# Side chains at the interface of a minibinder and bacterial (d)CMP kinase

The target, bacterial (d)CMP kinase: MVDLPNIKNITISGRIGSGATTLAKKLSEVLGWEMLDGGGLFRQLEKEQGFDINKSDSRPDHFDLQYEEMVKKNLREKKHQIIQSHLAGFDAREIEGVFKVLVICEGEDGNDKTEIRVDRIVNRDKVSVEEAKNEIKQREEEHLKKFRRLYANNDESWVYWDKKYYDLVINTYPHNQEETLKIALEKMGYKG

The starting minibinder: MREIWKQLSEEEFFALYRALDSRLERAKDRGDDEAAAVYRRALRKVLRLMKDVLGIDPSPYYDV

This is the structural model for those sequences.
């Protein structure tokens, strides 16, 4: 298990198909830190807090709030965790000792390479291009609408991938997996 | 018949989620990309139904 200077925990965020999961896995292997993705975090929420089935009629947003509070609690109270989640970097914005990484897929003009992200989902999920396009668009629209309502005061311009929330932005369009890992480790002060 | 999914309880939805999540992880561990893709697609549908029926939206779980 590797210690990093002034870093207790790491967050990895990115839009669907950006390569965030791959970077998180590689960092976990190198550092020996525990990786928690969406599935792992959901299992932790169930195990630690349970779902109150008898109060389900009063909780349209209760799950969301519990989930994000659990993420913040992990970042405050635990060490040596890599949390890969859309909102984890935003959640951590006022928590000390968290190195916040954004993974993007952008061209030289700064525009998102949506078609590249779509192709990655096509290959992973074995779906048509049209299915992948609709899935990505629908999920992002629904996620942003909810997040803006719950966490951003309905600000239509707010996105969780705003670069101001992050200590490091890594672009997976021009850089391969080994280059992105090397950049991340150098910025974190990893010595080997 | 077309509304049978509304008969699923929260407990049953989470049971389906856990079963599919477990199968997905095992498929990934053995390198079975075809099975993993099937489990991912099924899992996304269960999570969508969970949102539509229960109001529970486990958004990060689509990225597993």
């Amino acid at each position: 298990m590797v210690d990093l200077p002034n870093i207790k925990n790491i967050t990895i965020s990115g839009r669907i198909g950006s390569g965030a999961t791959t970077l998180a896995k590689k960092l976990s292997e190198v550092l020996g830190w525990e990786m928690l993705d969406g599935g792992g975090l959901f299992r932790q929420l169930e195990k630690e807090q349970g779902f109150d089935i008898n109060k389900s009629d009063s909780r349209p947003d209760h799950f969301d709030l519990q989930y994000e509070e659990m993420v913040k609690k992990n970042l405050r109270e635990k060490k040596h965790q890599i949390i890969q989640s859309h909102l984890a970097g935003f959640d951590a914005r006022e928590i000390e000792g968290v190195f916040k990484v954004l993974v993007i897929c952008e061209g030289e003009d700064g525009n998102d390479k949506t078609e590249i992200r779509v192709d990655r989902i096509v290959n992973r999920d074995k779906v048509s291009v049209e299915e992948a396009k609709n899935e990505i668009k629908q999920r992002e629209e629904e996620h942003l609408k909810k997040f803006r309502r719950l966490y951003a005061n309905n600000d239509e311009s707010w996105v969780y991938w705003d670069k101001k929330y992050y200590d490091l932005v890594i672009n997976t369009y021009p850089h391969n997996q080994e280059e992105t890992l090397k950049i991340a480790l150098e910025k974190m002060g990893y010595k080997g | 018949m077309r509304e049978i999914w509304k008969q699923l309880s929260e407990e049953e939805f989470f049971a389906l989620y856990r079963a599919l999540d477990s199968r997905l992880e095992r498929a990934k561990d053995r390198g079975d990309d075809e099975a993993a893709a099937v489990y991912r697609r099924a899992l996304r549908k269960v999570l969508r139904l969970m949102k539509d029926v229960l109001g529970i939206d486990p958004s990060p779980y689509y990225d597993v």

All structures here were computed, so every effect on binding is a prediction, not a measurement.

## The two helices and the tail loop

In round 1, R41H+D63Q made predicted binding weaker. The binder's H41 kept the arginine's hydrogen bond to the backbone of target D125 and its contact with target V127. In the binder's tail loop, Q63 traded a salt bridge with target R139 for hydrogen bonds to target Q84 and H86, while binder K51 lost its bridge to target E142. The missing charge pairs may explain the decline, and the starting design remained the current lead.

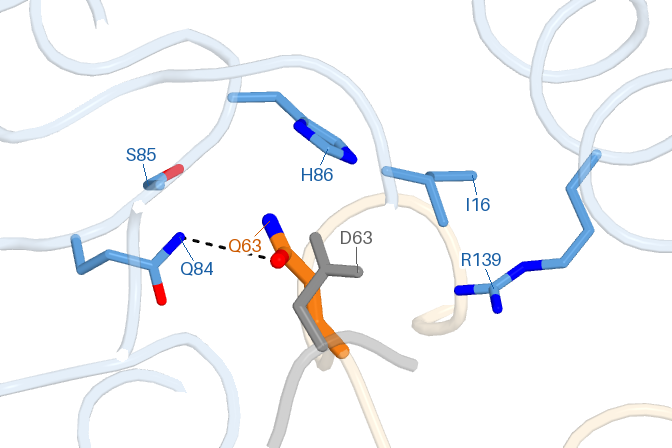
D63Q, with the old side chain in gray, the new one in orange, and target residues including Q84, H86 and R139 in blue. Only one of the repeated predictions is pictured each time, with dashes for its possible hydrogen bonds; only those that persist from model to model count as bonds in the text.

Round 2 tried E10K+Y17R on the first helix, and computed binding went up. Binder position 10 gave up a salt bridge with target R59, instead hydrogen-bonding to the backbone of target I53 and touching N54. Binder R17 still lay against target F42 and added a salt bridge to E46, as arginine's long stem and charged tip allow. Either substitution could have been responsible, and both entered the current lead.

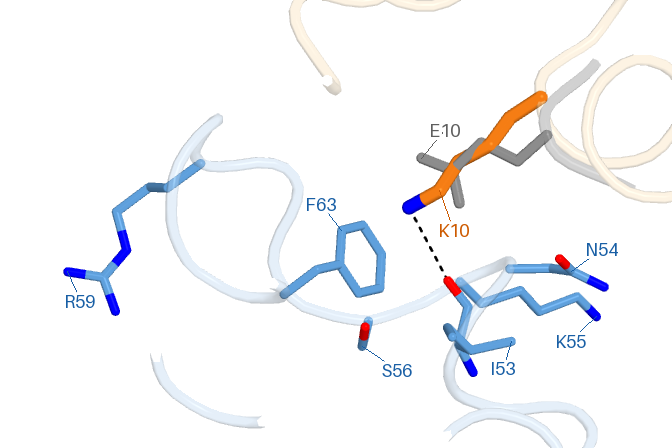
E10K beside target I53, N54 and R59.

R40Q, in round 3, was predicted to be tolerated. On the binder's second helix, R40 had rested against target R124 despite their shared positive charge, whereas glutamine only grazed target R124 and D125. Lost packing may have offset the relief from repulsion, and the current lead kept R40.

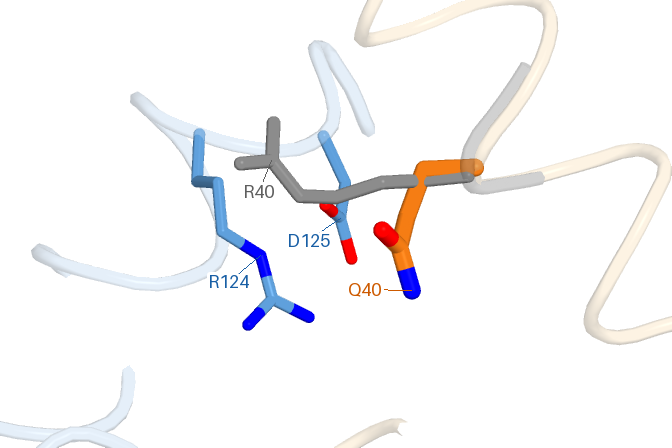
R40Q near target R124 and D125.

Round 4's E25D left computed binding about level. Binder E25 had sat near the similarly charged target D37, and the shorter aspartate paired with target R43. This attractive-looking exchange brought no clear benefit and was not retained.

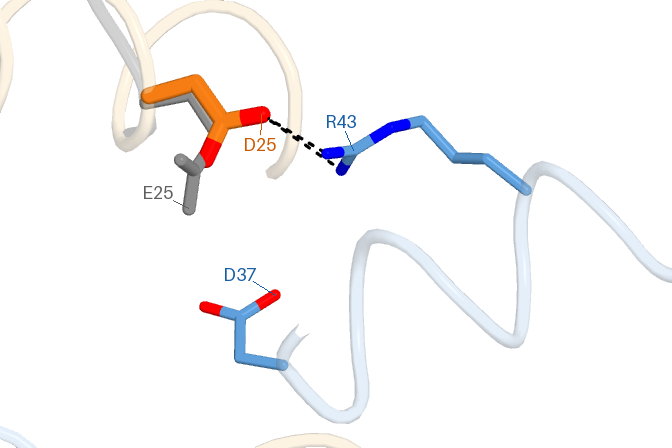
E25D with target D37 and R43.

With K10T+R48K in round 5, predicted binding was essentially unchanged. Binder position 10 let go of target I53 and N54, and position 48 lost its salt bridge to target E142. Those contacts may have been dispensable, or a new one between binder Y61 and target F147 may have compensated. Neither substitution was kept.

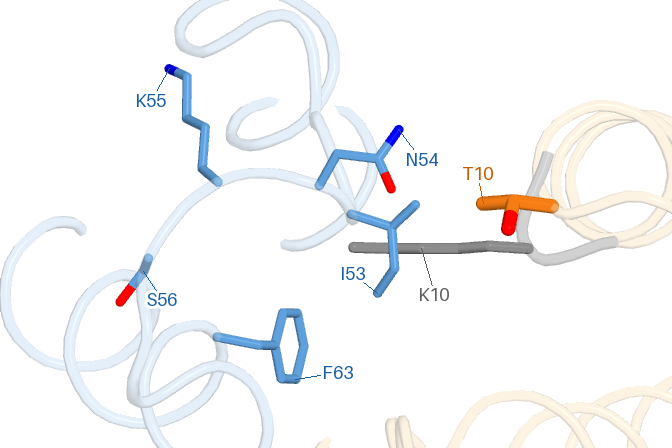
K10T beside target I53 and N54.

## The aromatic patch and its rim

Round 6 introduced E11W+Y61S, which was predicted to be severely damaging. Binder E11 had scarcely reached target N54, but Y61 had nestled against target D64 and Y67, with hydrogen bonds to D64 and the backbone of G39. The variant could not be placed reliably on the target and was dropped. Losing the ring at 61 is a plausible cause, though the tryptophan's effect was not separated.

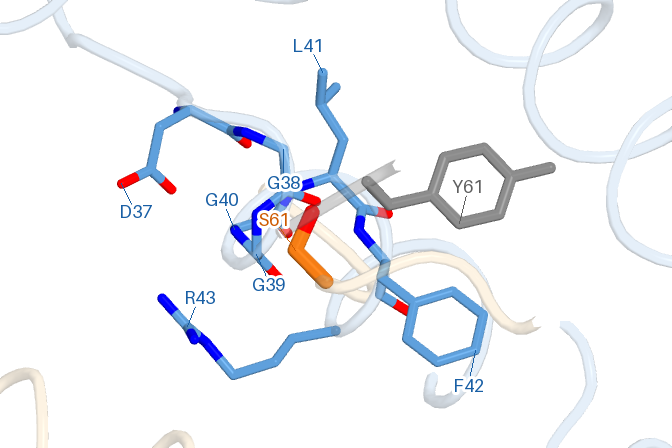
Y61S overlaid on the earlier design's pose, near target G38, G39 and F42.

Round 7 introduced Y62F, which was predicted to be advantageous. Both rings lay against target G39 and F42, although a backbone hydrogen bond to target R139 was absent from the new model. Phenylalanine lacks only tyrosine's hydroxyl, so this spot probably suits a wholly nonpolar ring. F62 joined the current lead.

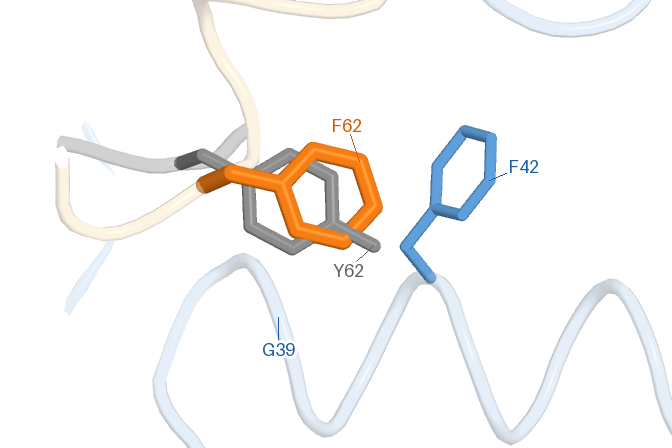
Y62F with target G39 and F42.

In round 8, F14W+F62Y sent computed binding down. The larger ring at binder position 14 shifted from target I53 to F42 and F51, while binder Y62 stayed against target G39 and F42. Restoring the hydroxyl undid the previous round's change and probably contributed, leaving the tryptophan's own effect unknown. The pair was set aside.

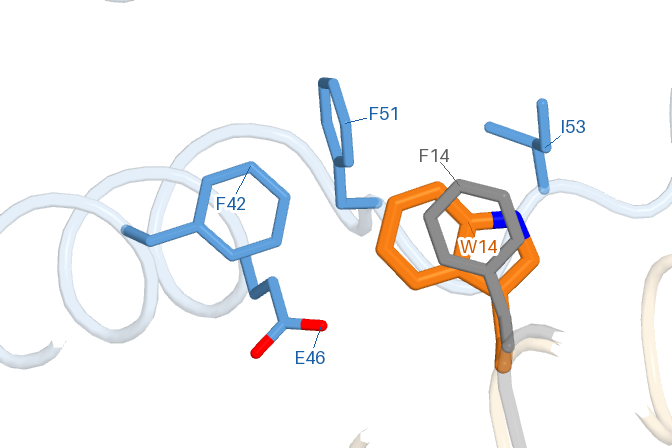
F14W among target F42, F51 and I53.

D21R, in round 9, was expected to reduce affinity. Binder D21 had formed a salt bridge with target R43, whereas arginine paired with target D37 and touched G39. Binder P58 also lost contact with target F63. An acid seems the better neighbor for target R43, and D21 stayed.

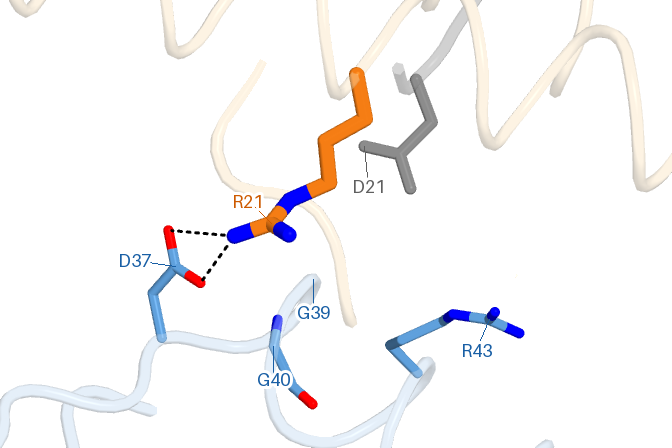
D21R near target D37, G39 and R43.

## The second helix and the adjoining loop

For R48K+P60Y in round 10, predicted binding was weaker. Binder position 48 switched its salt bridge from target E142 to E135, and Y60 added target H86 to proline's contacts with H143 and F147. Meanwhile, binder P58 and Y61 both came away from target F63, suggesting that the loop sat less snugly. Neither substitution could be blamed alone, and both were dropped.

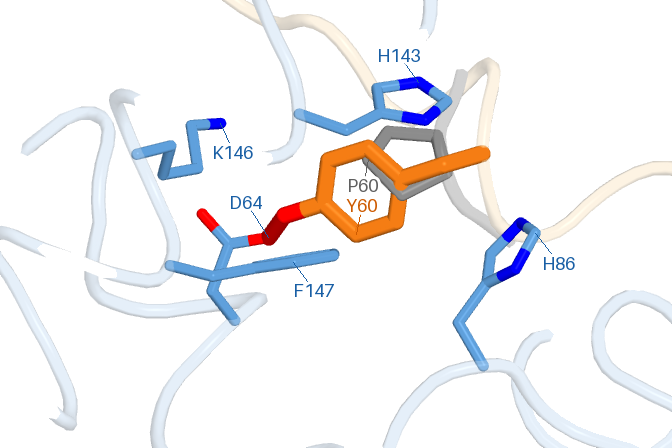
P60Y beside target H86, H143 and F147.

Round 11 combined S59D+P60A, and computed binding hardly moved. Binder D59 kept the hydrogen bond to target H143 and gained a salt bridge with R139. Binder A60 preserved proline's packing and added a backbone hydrogen bond to target H86. Polar groups must shed water to pair up, which may have cancelled the gain. The current lead stood.

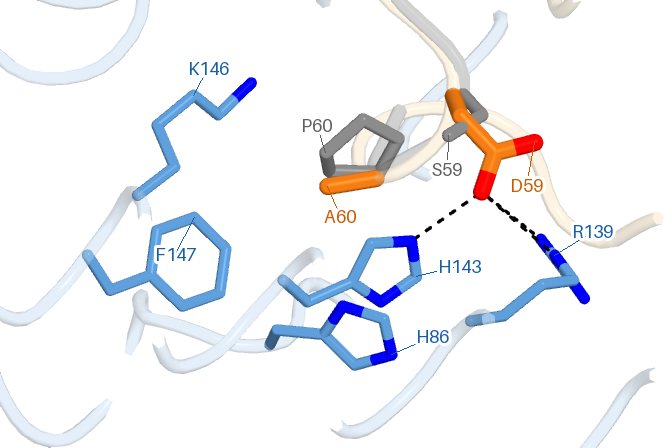
S59D+P60A with target H86, R139, H143 and F147.

K51R was predicted to be tolerated in round 12. Arginine made the same salt bridge to target E142 as lysine, consistent with a simple exchange of one long, positive side chain for another. The current lead retained K51.

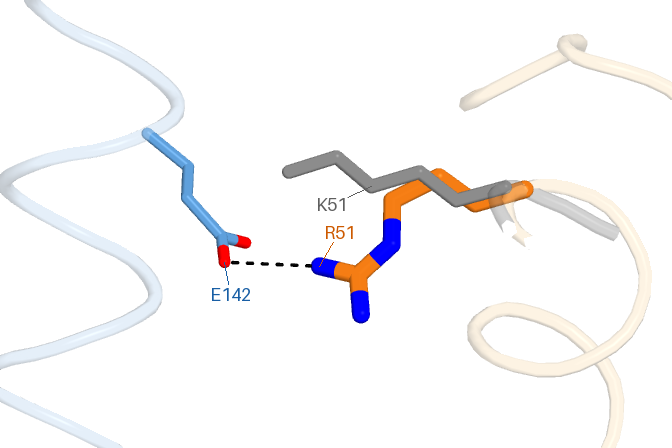
K51R next to target E142.

In round 13, A37E+R40W drove computed binding sharply down. The binder's small A37 had fitted against target D125 and K126, but glutamate touched only K126. Binder W40 left target R124 and hydrogen-bonded to D125, while neighboring binder R41 lost its hold on target D125 and V127. The added bulk and charge may have unseated this stretch of helix, and the pair was discarded.

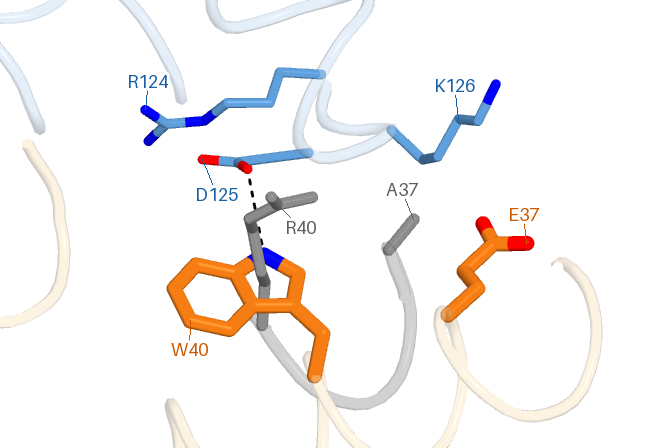
A37E+R40W beside target R124, D125 and K126.

Round 14 tested R40W alone, and predicted binding was weaker, though less drastically. Tryptophan again exchanged target R124 for D125, but binder R41 kept its contacts. The comparison suggests that a bulky ring was unfavorable by itself and that A37E had deepened the loss. R40 remained.

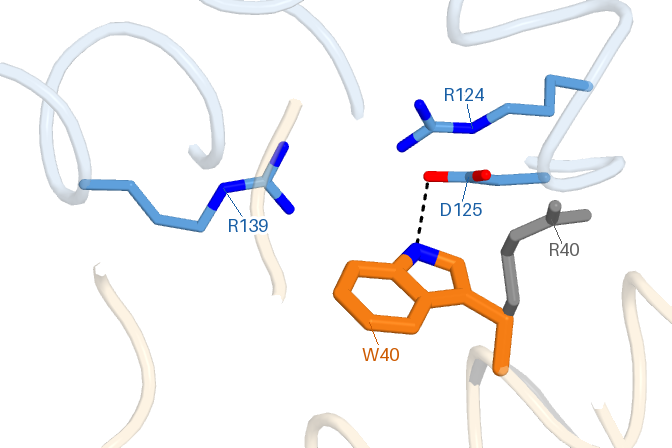
R40W with target R124, D125 and R139.

Round 15's K51Y was expected to leave affinity about the same. Tyrosine gave up the salt bridge to target E142 and found no lasting partner. That bridge apparently mattered little, perhaps because binder R48 also paired with E142. The substitution was not adopted.

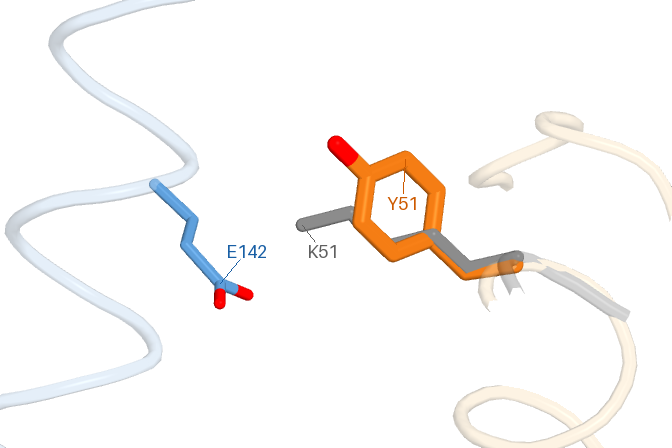
K51Y near target E142.

S59D+V64I, in round 16, was predicted to be damaging. Binder D59 again paired with target R139, while terminal I64 kept a backbone hydrogen bond to target R139 but lost one to R124. Binder Y61 also lost its backbone bond to target G39. Since S59D had been tolerated alongside P60A, suspicion falls on V64I, but neither was tested alone. Both were left behind.

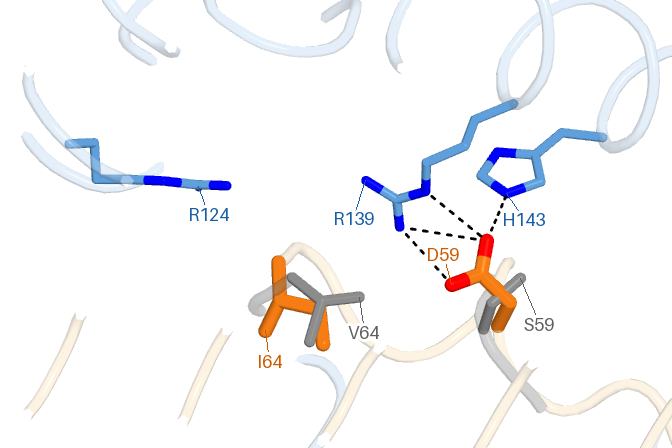
S59D+V64I with target R124, R139 and H143.

With R40D in round 17, predicted binding became much weaker. Although an acid might seem a natural partner for target R124, the aspartate ended up near the negative target D125. Binder A37 and R44 also lost their packing against target D125 and E135, respectively. Repulsion from D125 would explain why aspartate fared so much worse than neutral glutamine. The current lead was unchanged.

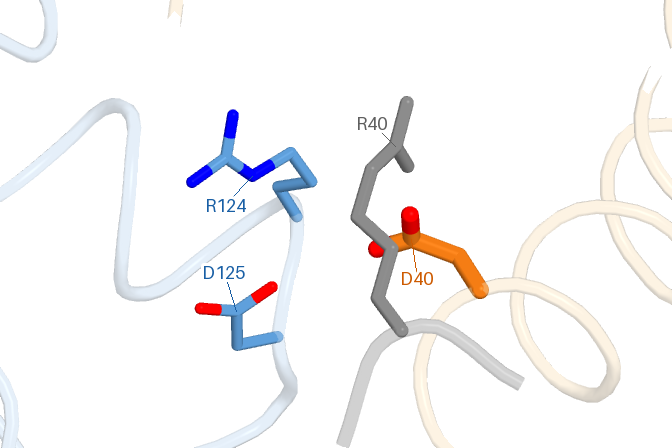
R40D beside target R124 and D125.

## The loop against target F42 and F63

Round 18 brought P58L+Y61F, which was expected to enhance affinity. Binder L58 touched target F42 and F63, as proline had. Binder F61 lost tyrosine's hydrogen bond to target D64 and its contact with F63, but kept the backbone bond to G39 and the packing against F42, D64 and Y67. Binder F14 now reached target F63, and K10 and E11 settled against target I53. Improved nonpolar fit is a reasonable inference, with the credit belonging to the pair. Both were carried forward.

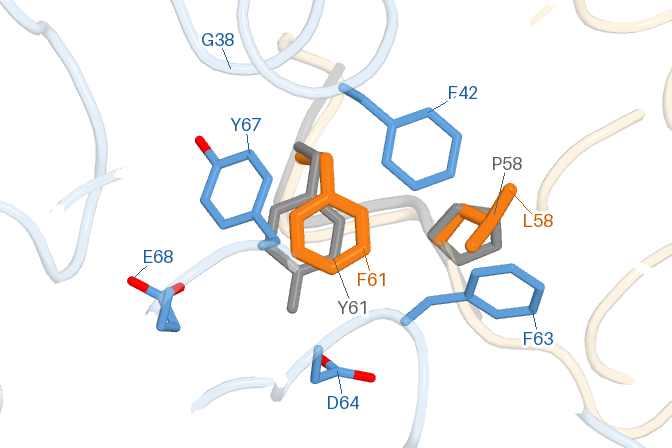
P58L+Y61F among target F42, F63, D64 and Y67.

## What this target wants from a binder

The best design overall carried E10K+Y17R+P58L+Y61F+Y62F, and its predicted binding was far stronger than that of the start.

Its sequence: MREIWKQLSKEEFFALRRALDSRLERAKDRGDDEAAAVYRRALRKVLRLMKDVLGIDLSPFFDV

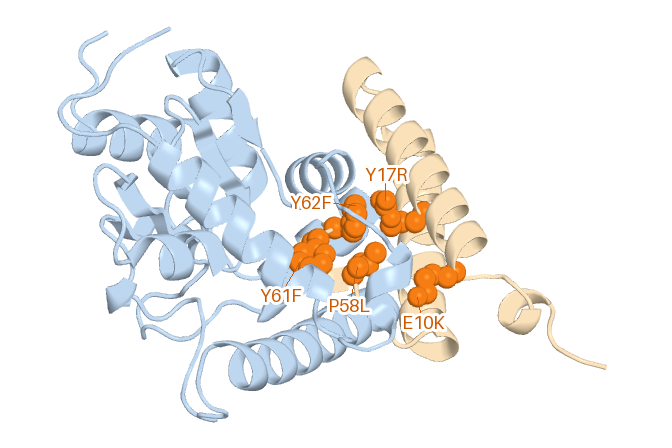
The whole final complex, with the target in pale blue, the binder in pale orange, and side chains that differ from the start as orange spheres.

The predictions favor a nonpolar binder loop, with leucine at 58 and phenylalanines at 61 and 62 covering target G39, F42, F63 and Y67. On the first helix, they favor lysine at 10 together with an arginine at 17 that reaches target E46, plus an acid at 21 facing target R43. On the second helix, they favor a small residue at 37, arginine or glutamine at 40, and retaining the arginines at 41 and 44 near target D125. Binder position 51 appears permissive.

The predictions argue against tryptophan or aspartate at binder position 40, a charge reversal at 21 and, less certainly, glutamate at 37 or removal of the ring at 61. Extra salt bridges often left computed binding unchanged, so the models favor preserving the fit of the loop and second helix over simply adding charge pairs.